# Designing a minibinder against toxin ParE1/3/4

The target is toxin ParE1/3/4, a member of the ParE family found in bacterial toxin–antitoxin systems. Its binding site combines a helical surface, bearing both hydrophobic and charged side chains, with a strand near the N-terminus whose backbone is open to hydrogen bonding.

Target sequence, possibly one domain of the protein: MVQIKWAKRALHDLHEIYEFIATDSPRYAQIQVERIQESVLNLAKFPSLGRQVPEFPHLPYREVLVGNYRVLYRVEEKAGRILVMSVVHGRRLLKEPPNYG

Starting minibinder, 93 residues: MIEKLQKVLKKLMKKLKSKFPKKEKFYKYMHVAIIFTLYVQNAIVDEDYDPEEIEDIKSSWKDFFSNLPEEMKELFKELHEVIIELLEEKLKQ

Computed backbone of the complex, before any changes:
Amino acid sequence: MVQIKWAKRALHDLHEIYEFIATDSPRYAQIQVERIQESVLNLAKFPSLGRQVPEFPHLPYREVLVGNYRVLYRVEEKAGRILVMSVVHGRRLLKEPPNYG
Amino acid sequence: MIEKLQKVLKKLMKKLKSKFPKKEKFYKYMHVAIIFTLYVQNAIVDEDYDPEEIEDIKSSWKDFFSNLPEEMKELFKELHEVIIELLEEKLKQ
Repeated sequence: MVQIKWAKRALHDLHEIYEFIATDSPRYAQIQVERIQESVLNLAKFPSLGRQVPEFPHLPYREVLVGNYRVLYRVEEKAGRILVMSVVHGRRLLKEPPNYG
Repeated sequence: MIEKLQKVLKKLMKKLKSKFPKKEKFYKYMHVAIIFTLYVQNAIVDEDYDPEEIEDIKSSWKDFFSNLPEEMKELFKELHEVIIELLEEKLKQ
């Protein structure tokens, strides 16, 4: 099982997702945040589970879908961890590679 | 230690949902606990950490914990102890 690091961008994304949904339903917001967190914990067991990010096919970025959200990550093999880089709504096209670190 | 943090967080989330299933304001406290736990996890796995940032995380967590409703403080006590232990151990490095 590899270690998990969340980029500051990804933590901000997760909080923004919560606040957006919680306007209508704090309960549903919590369910979505927990689903995203649990999916990331599962990636620590199976780091290659995600598919290639279509916007950047030549970069070592992967994604998993959690409901309507894309969890973008990369495997940092030398550090023995995954880096969760961003969490974005599934219809949002990325203009640039996620900033990580 | 990260495994202990995750286990304690999961146990807390289960207890809160069981005890307060209809109190919407308590979901905000659950969310904040998740976010703090992720900040703590980052601090522990990061070999190139900033001690000032770790002190800020610790201070902010203590403030959050101290402002919890009394009925929630006992439930959060174990998570609180683990978070403080982990952050203080990291600062000794």

The binder lays its second helix across the site, from target Pro26 and Tyr18 at one end to the target strand around Trp6 at the other, while its first helix makes contacts alongside. All structures here are computed, and every effect on binding is a judgment drawn from a predicted interface, with nothing measured. Each mutant is built on the best design so far and compared with it.

## The rim around target Pro26 and Arg27

The first mutant changes binder Lys17 to Gln, Glu24 to Asp and Met30 to Phe. Originally, Lys17 forms a salt bridge with target Glu34, Glu24 rests on target Pro26, and Met30 lies against target Gln30. The modelled interaction gets weaker, so the starting design stays. Asp24 and Phe30 keep the same partners, and binder Met13 now meets target Glu34, but Gln17 only grazes target Arg27 and Ile31. Losing the charge pair is a plausible cause, although the three mutations cannot be separated.

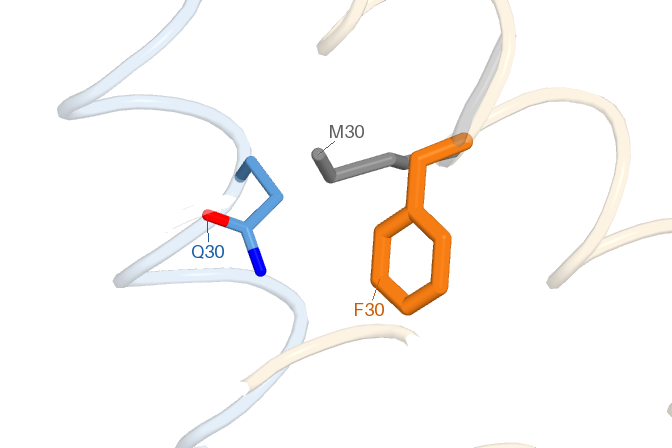
Binder Met30 to Phe beside target Gln30, with the old side chain in gray, the new one in orange and the target in blue. In every panel, a dashed line is a polar contact in that particular model; the text goes by what most predictions agree on, which may be fewer bonds.

Next, binder Pro21, a loop residue with no steady target contact, is changed to Leu. Predicted affinity is essentially unchanged, and the mutation is not kept. Leu21 does reach target Arg27, a reminder that an added contact need not improve a design.

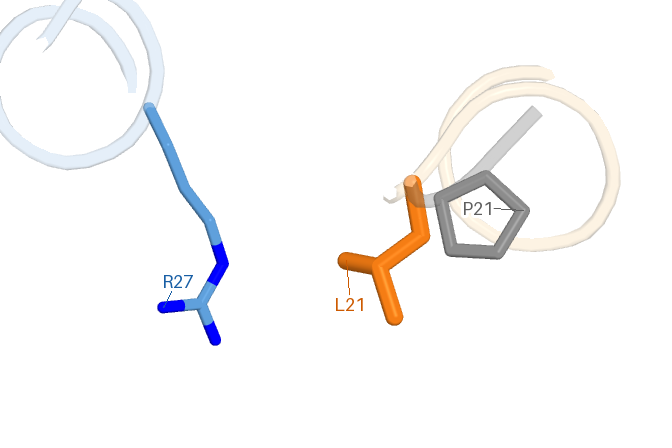
Binder Pro21 to Leu, near target Arg27.

## The middle of the binder's second helix

Binder Glu24 to Gln is paired with Leu38 to His. Glu24 touches target Pro26, while Leu38 sits against the hydrophobic target residues Trp6 and Leu11. The calculation strongly disfavors the pair. Gln24 still touches Pro26, and His38 contacts target Trp6, Leu11 and Gln37, with a hydrogen bond to Trp6. Elsewhere, binder Met30 and His31 lose contacts with target Gln30, and binder Ile34 leaves target Val33. A polar ring probably suits this patch poorly and may disturb the seating of the helix.

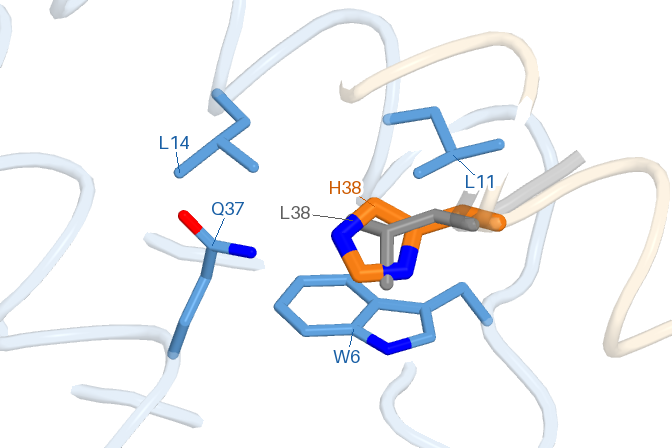
Binder Leu38 to His among target Trp6, Leu11, Leu14 and Gln37.

Another mutant combines binder Lys28 to Ala, Leu38 to Phe and Glu53 to Ser. Besides the leucine's packing, these positions supply a backbone hydrogen bond from Lys28 to target Tyr18 and a salt bridge from Glu53 to target Lys8. Predicted affinity decreases sharply. Both polar links disappear, and although Phe38 reaches target Trp6, Leu11, Leu14 and Gln37, binder His31 loses contacts with target His15, Gln30 and Val33. The larger ring may displace the helix, but the lost polar links could also be responsible.

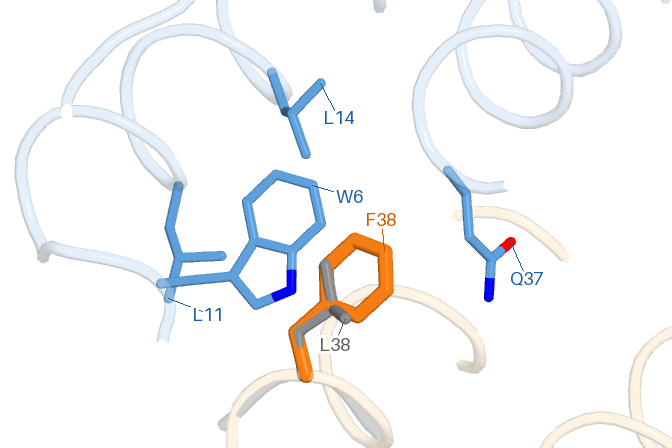
Binder Leu38 to Phe, with target Trp6, Leu11, Leu14 and Gln37.

Binder Glu24 to Leu, Met30 to Gln and Leu38 to Val alter the residues lying on target Pro26, Gln30 and the Trp6–Leu11 patch, respectively. The combination is predicted to weaken binding greatly. The binder can no longer be placed with confidence, so there are no new contacts to interpret. Valine is shorter than leucine and less comfortable in a helix, which may contribute.

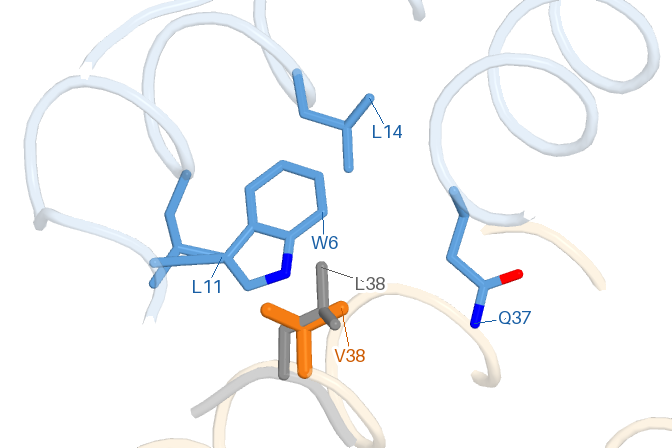
Binder Leu38 to Val, with target Trp6, Leu11, Leu14 and Gln37.

Still on the starting design, a single mutation changes binder Ile34 to Phe, replacing a side chain that touches target Val33. The modelled interaction gets stronger, and this becomes the best design so far. Phe34 spreads across target Val33, Glu34 and Gln37. In the first helix, binder Met13 gains contact with target Glu34, and binder Lys17 with target Arg27 and Ile31, although some contacts with target Gln30 and Tyr18 are lost. The broad ring probably covers this surface better, since even glutamate and glutamine offer nonpolar stems to pack against.

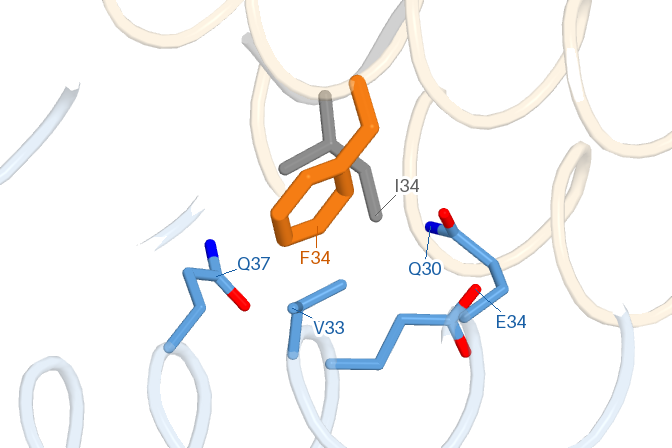
Binder Ile34 to Phe, facing target Gln30, Val33, Glu34 and Gln37.

## The target strand and its neighbors

With Phe34 carried forward, binder Asn42 is changed to Phe. The asparagine lies against target Lys5 and Trp6 and hydrogen-bonds to the Trp6 backbone. Predicted affinity decreases steeply, and no reliable arrangement of the complex emerges. A phenyl ring cannot make that hydrogen bond and may be too bulky so near the strand.

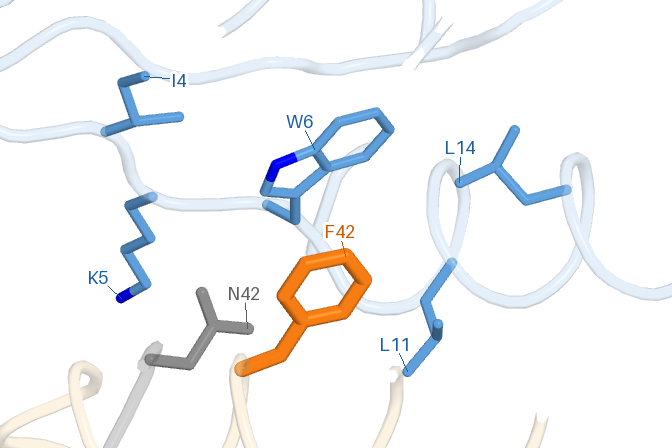
Binder Asn42 to Phe, with target Ile4, Lys5, Trp6, Leu11 and Leu14.

Binder His31 to Leu comes together with Asn42 to Tyr. His31 hydrogen-bonds to target His15 and Gln30 and leans on target Tyr18, while Asn42 holds the strand. This mutant is heavily disfavored by the calculation, which leaves the binder's position uncertain. Tyrosine has a hydroxyl, but it probably lies too far out to replace the asparagine amide. The effect of Leu31 cannot be read separately.

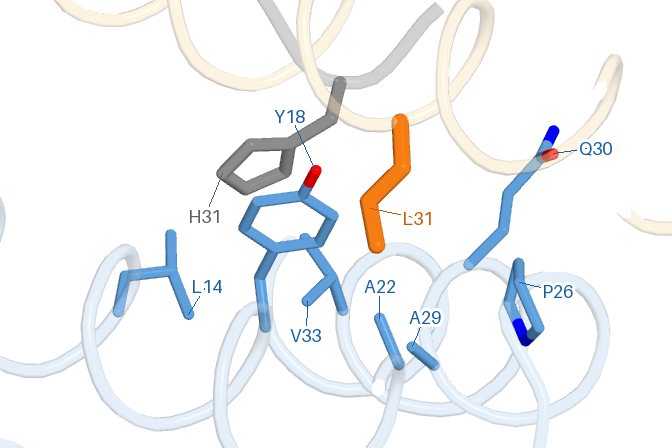
Binder His31 to Leu, amid target residues including Leu14, Tyr18, Gln30 and Val33.

The next mutant changes binder Lys17 to Arg, Met30 to Arg and Asn42 to Asp. Lys17 contacts target Arg27, Ile31 and Glu34, Met30 only brushes target Gln30, and Asn42 bonds to the target Trp6 backbone. The modelled interaction gets much weaker, again without a trustworthy placement. Aspartate is about the size of asparagine but is charged and lacks its hydrogen-bond donor. A need for a small neutral amide would fit all three replacements of Asn42, though the new arginines may also matter.

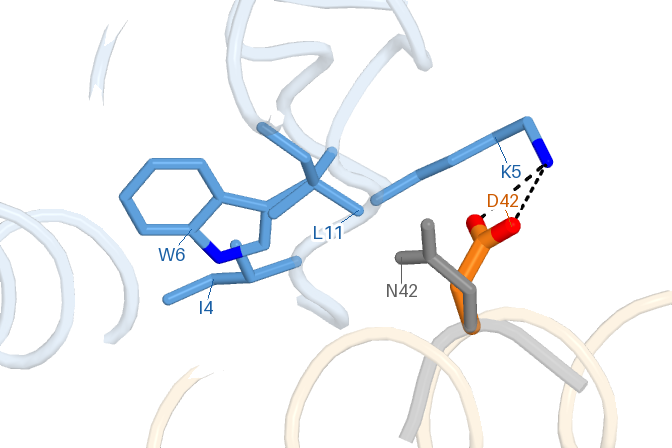
Binder Asn42 to Asp, with target Ile4, Lys5, Trp6 and Leu11.

Binder Leu38 to Trp and Val45 to Lys replace the residues resting on the target's Trp6–Leu11 patch and on its Gln3. Together they are predicted to weaken binding severely, and the Phe34 design stays. The complex is too uncertain for contacts to explain the result, although crowding by tryptophan is one possibility.

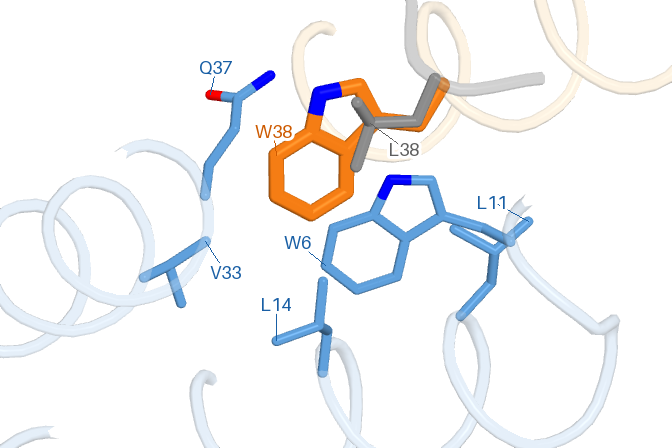
Binder Leu38 to Trp, with target Trp6, Leu11, Leu14, Val33 and Gln37.

## Across the target's helical face

Binder Pro21 to Arg is combined with Tyr39 to Met. Pro21 now just brushes target Arg27, and Tyr39 lies on target Leu11. Predicted affinity increases, and both mutations join Phe34 in the best design so far. Arg21 runs against target Arg27, while Met39 hardly reaches Leu11. Arginines can stack their flat ends despite sharing a positive charge, which might help here. Still, the contacts offer no clear explanation, and neither mutation can take the credit alone.

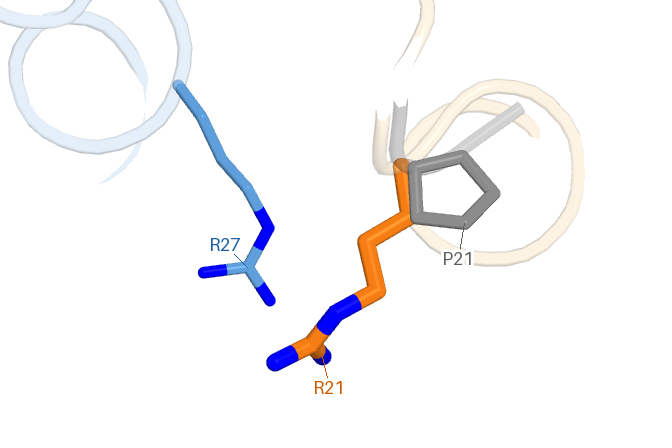
Binder Pro21 to Arg, near target Arg27.

On this background come binder Met13 to Ile and His31 to Phe. Met13 touches target Glu34, and His31 sits against target His15 and Tyr18, hydrogen-bonding to the former. The pair is disfavored by the calculation. Ile13 makes only glancing contact, and Phe31 meets target His15, Tyr18 and Val33 without the hydrogen bond. Some contacts appear, including a salt bridge from binder Glu53 to target Lys8, but others with target Arg27 and Ile31 vanish. The shorter reach of Ile13 may loosen that side of the interface.

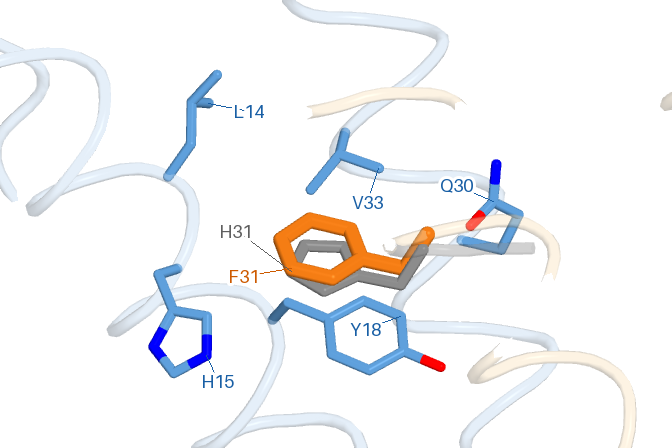
Binder His31 to Phe, with target Leu14, His15, Tyr18, Gln30 and Val33.

A related mutant repeats binder Met13 to Ile and His31 to Phe and adds Lys17 to Tyr. The lysine touches target Ile31 and pairs with target Glu34. Predicted affinity decreases relative to the best design so far. Ile13 and Tyr17 both contact Glu34, with a tyrosine hydrogen bond replacing the salt bridge, and Phe31 has the same partners as in the previous mutant. Binder Arg21 and Tyr27 again lose contacts with target Arg27, which may contribute to both results.

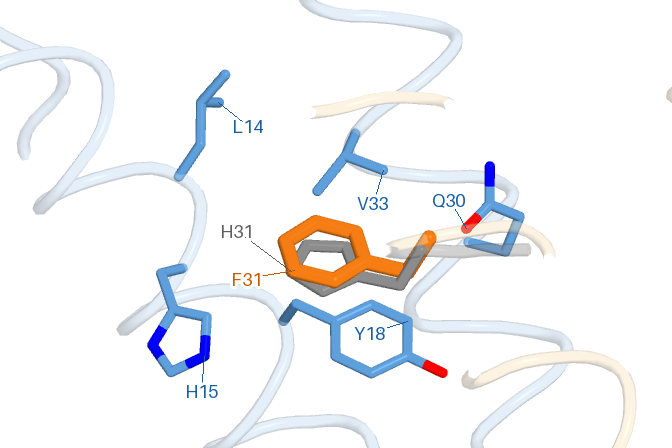
Binder His31 to Phe in the Tyr17 mutant, with target Leu14, His15, Tyr18, Gln30 and Val33.

Now binder Lys17 to Leu, Phe34 to Tyr and Leu38 to Trp are made together. Lys17 engages target Ile31 and Glu34, Phe34 covers target Val33, Glu34 and Gln37, and Leu38 meets target Trp6 and Leu11. The modelled interaction gets far weaker. Tyr34 hydrogen-bonds to Glu34 but leaves Val33, while Trp38 extends to target Ile4 and Leu41 and bonds to Gln37. Leu17 has no steady partner, binder Met13 leaves Glu34, and binder Lys10 loses a salt bridge with target Glu38. The added bulk may pry the first helix away just as it loses Lys17's attraction to the target.

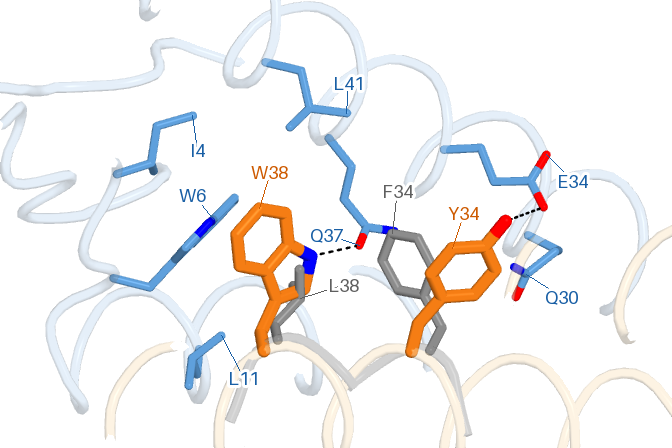
Binder Leu38 to Trp and Phe34 to Tyr, with target Ile4, Trp6, Leu11, Gln30, Glu34, Gln37 and Leu41.

Another combination is binder Gln6 to Asn, His31 to Phe and Met39 to Gln. Gln6 rests on target Leu41, His31 engages target His15 and Tyr18, and Met39 skims target Leu11. The calculation favors this mutant, and all three mutations are carried forward. Asn6 and Gln39 keep much the same contacts. Phe31 nestles among target Leu14, His15, Tyr18 and Val33, with a backbone hydrogen bond to target Gln30. Its Leu14 and Gln30 contacts are absent in the earlier Phe31 mutants, both of which carry Ile13. The ring may therefore help only when its surroundings let it seat fully, though no mutant tests it alone.

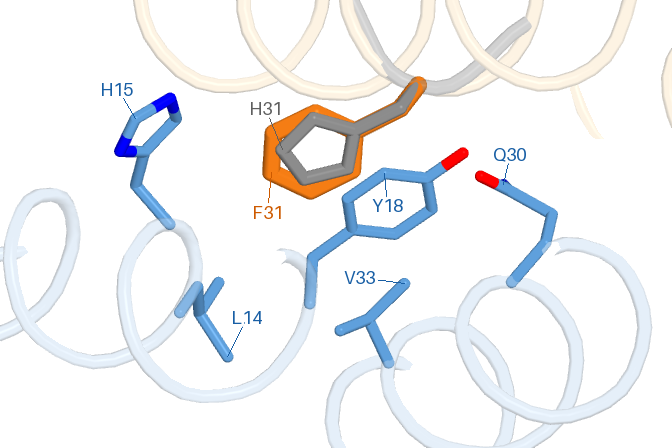
Binder His31 to Phe in the Asn6 and Gln39 mutant, with target Leu14, His15, Tyr18, Gln30 and Val33.

## The binder's first helix and adjoining loop

Binder Arg21 to Gly removes the side chain lying against target Arg27. The mutation is predicted to weaken binding and is dropped. Gly21 scarcely reaches Arg27, binder Lys17 and Tyr27 lose their hydrogen bonds to it, and Lys17 also leaves target Ile31. Relieving the like-charge pairing evidently does not compensate. Since Leu21 earlier touches Arg27 without benefit, packing alone is an unlikely explanation, and glycine's flexibility may unsettle the neighboring contacts.

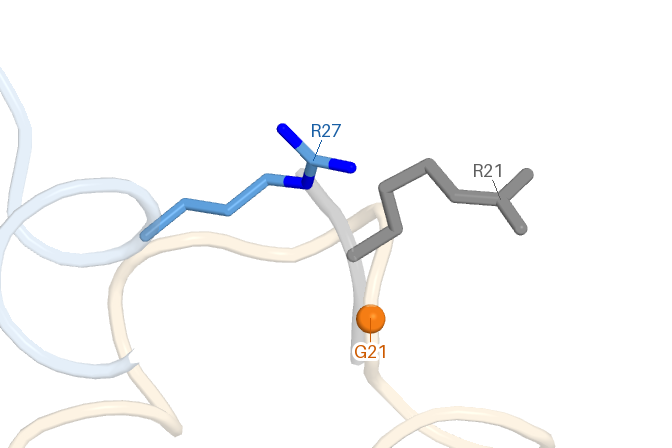
Binder Arg21 to Gly, near target Arg27.

Binder Arg21 to Gly is then paired with Ser66 to Glu, at a third-helix position with no steady target contact. Predicted affinity decreases here too. Glu66 finds no partner, Lys17 loses the same contacts, and binder Phe31 slips off target Leu14. The glycine is the likely cause, given its effect alone.

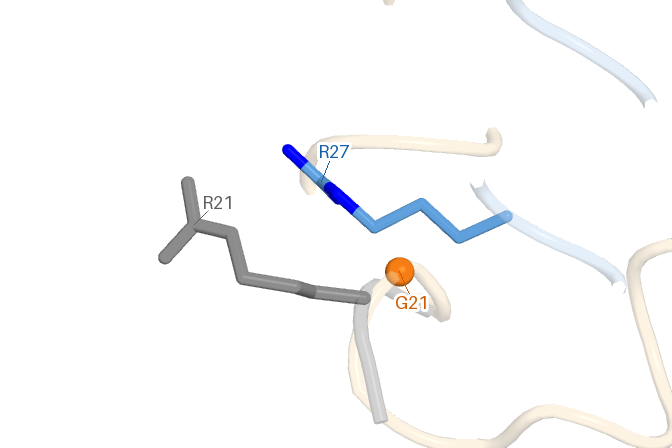
Binder Arg21 to Gly in the Glu66 mutant, near target Arg27.

Binder Lys17 to Tyr, Met30 to Leu and His80 to Ser come next. Lys17 engages target Arg27, Ile31 and Glu34, Met30 grazes target Gln30, and His80, in the fourth helix, has no lasting target contact. The modelled interaction gets weaker, and the mutant is set aside. Tyr17 touches Ile31 and hydrogen-bonds to Glu34, Leu30 settles on Gln30, and Ser80 remains unengaged. Contacts with target Tyr18 and Gln37 are gained, but binder Asn6 leaves target Leu41 and binder Phe31 leaves target Leu14. A neutral hydrogen bond may be a poor substitute for the lysine's salt bridge.

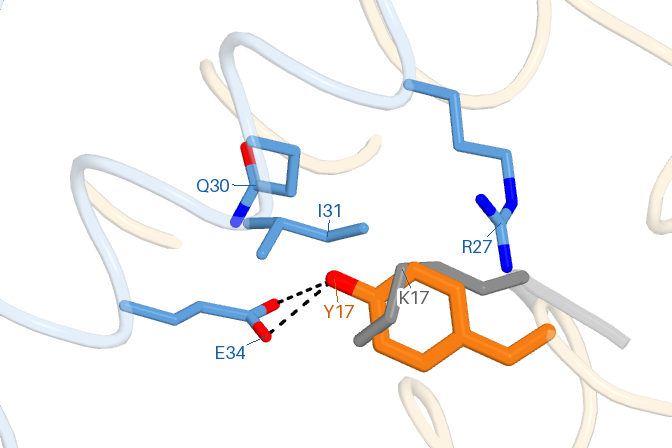
Binder Lys17 to Tyr, with target Arg27, Gln30, Ile31 and Glu34.

Binder Ile2 to Val shortens a first-helix residue that has no steady contact with the target. Predicted affinity stays about the same, and Ile2 is retained. Val2 has no partner either, so the position probably lies too far from the interface for this small change to matter.

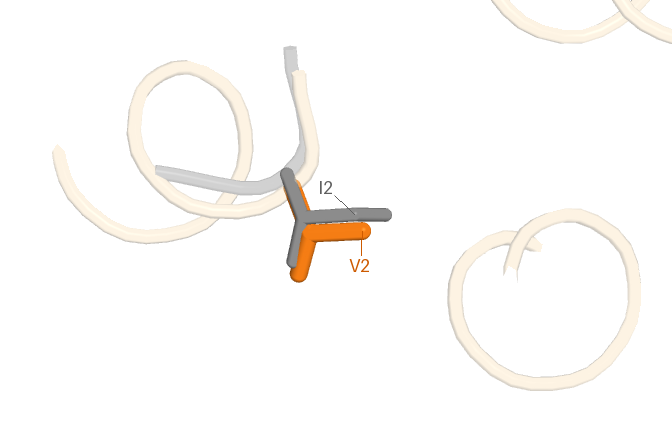
Binder Ile2 to Val, with no target residue near enough to show.

## The interface as a whole

The best design overall carries Gln6 to Asn, Pro21 to Arg, His31 to Phe, Ile34 to Phe and Tyr39 to Gln, the last by way of Met. The calculation favors it by a large margin over the start, and its interface is predicted with confidence.

Its sequence: MIEKLNKVLKKLMKKLKSKFRKKEKFYKYMFVAFIFTLQVQNAIVDEDYDPEEIEDIKSSWKDFFSNLPEEMKELFKELHEVIIELLEEKLKQ

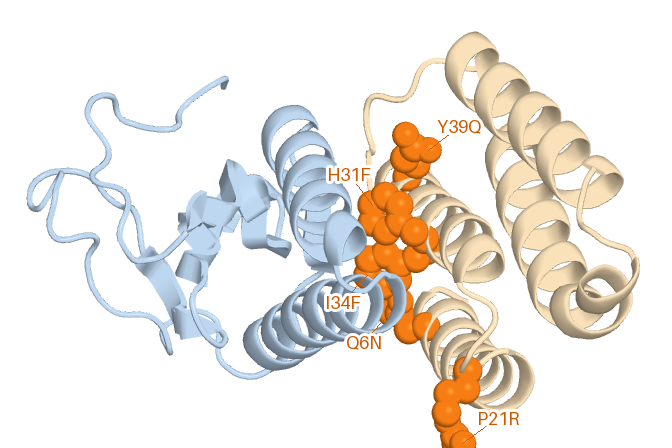
The whole final complex, with the target in pale blue, the binder in pale orange and side chains that differ from the start as orange spheres.

The predictions favor a binder helix with a hydrophobic middle and polar contacts to the target strand. Binder Phe34, over target Val33, Glu34 and Gln37, is the one improvement isolated by a single mutation. Binder Phe31 can fit among target Leu14, His15 and Tyr18, but its value appears to depend on context. Against target Trp6 and Leu11, a medium-sized aliphatic residue is preferred: every mutant replacing binder Leu38 with His, Phe, Val or Trp is strongly disfavored, although each carries other mutations. At the strand, the predictions favor the small amide of binder Asn42, accompanied by Gln41 bonding to the target Ile4 backbone and Asp46 pairing with target Lys5.

On the flank, the favored design keeps binder Met13 and Lys17 against target Glu34, and binder Arg21 and Tyr27 against target Arg27. The predictions argue against glycine at binder position 21 and an aromatic ring at 42 and, less directly, against an acid at 42 or replacing Lys17. They also caution against gaining contacts at one position while losing them along the rest of the interface.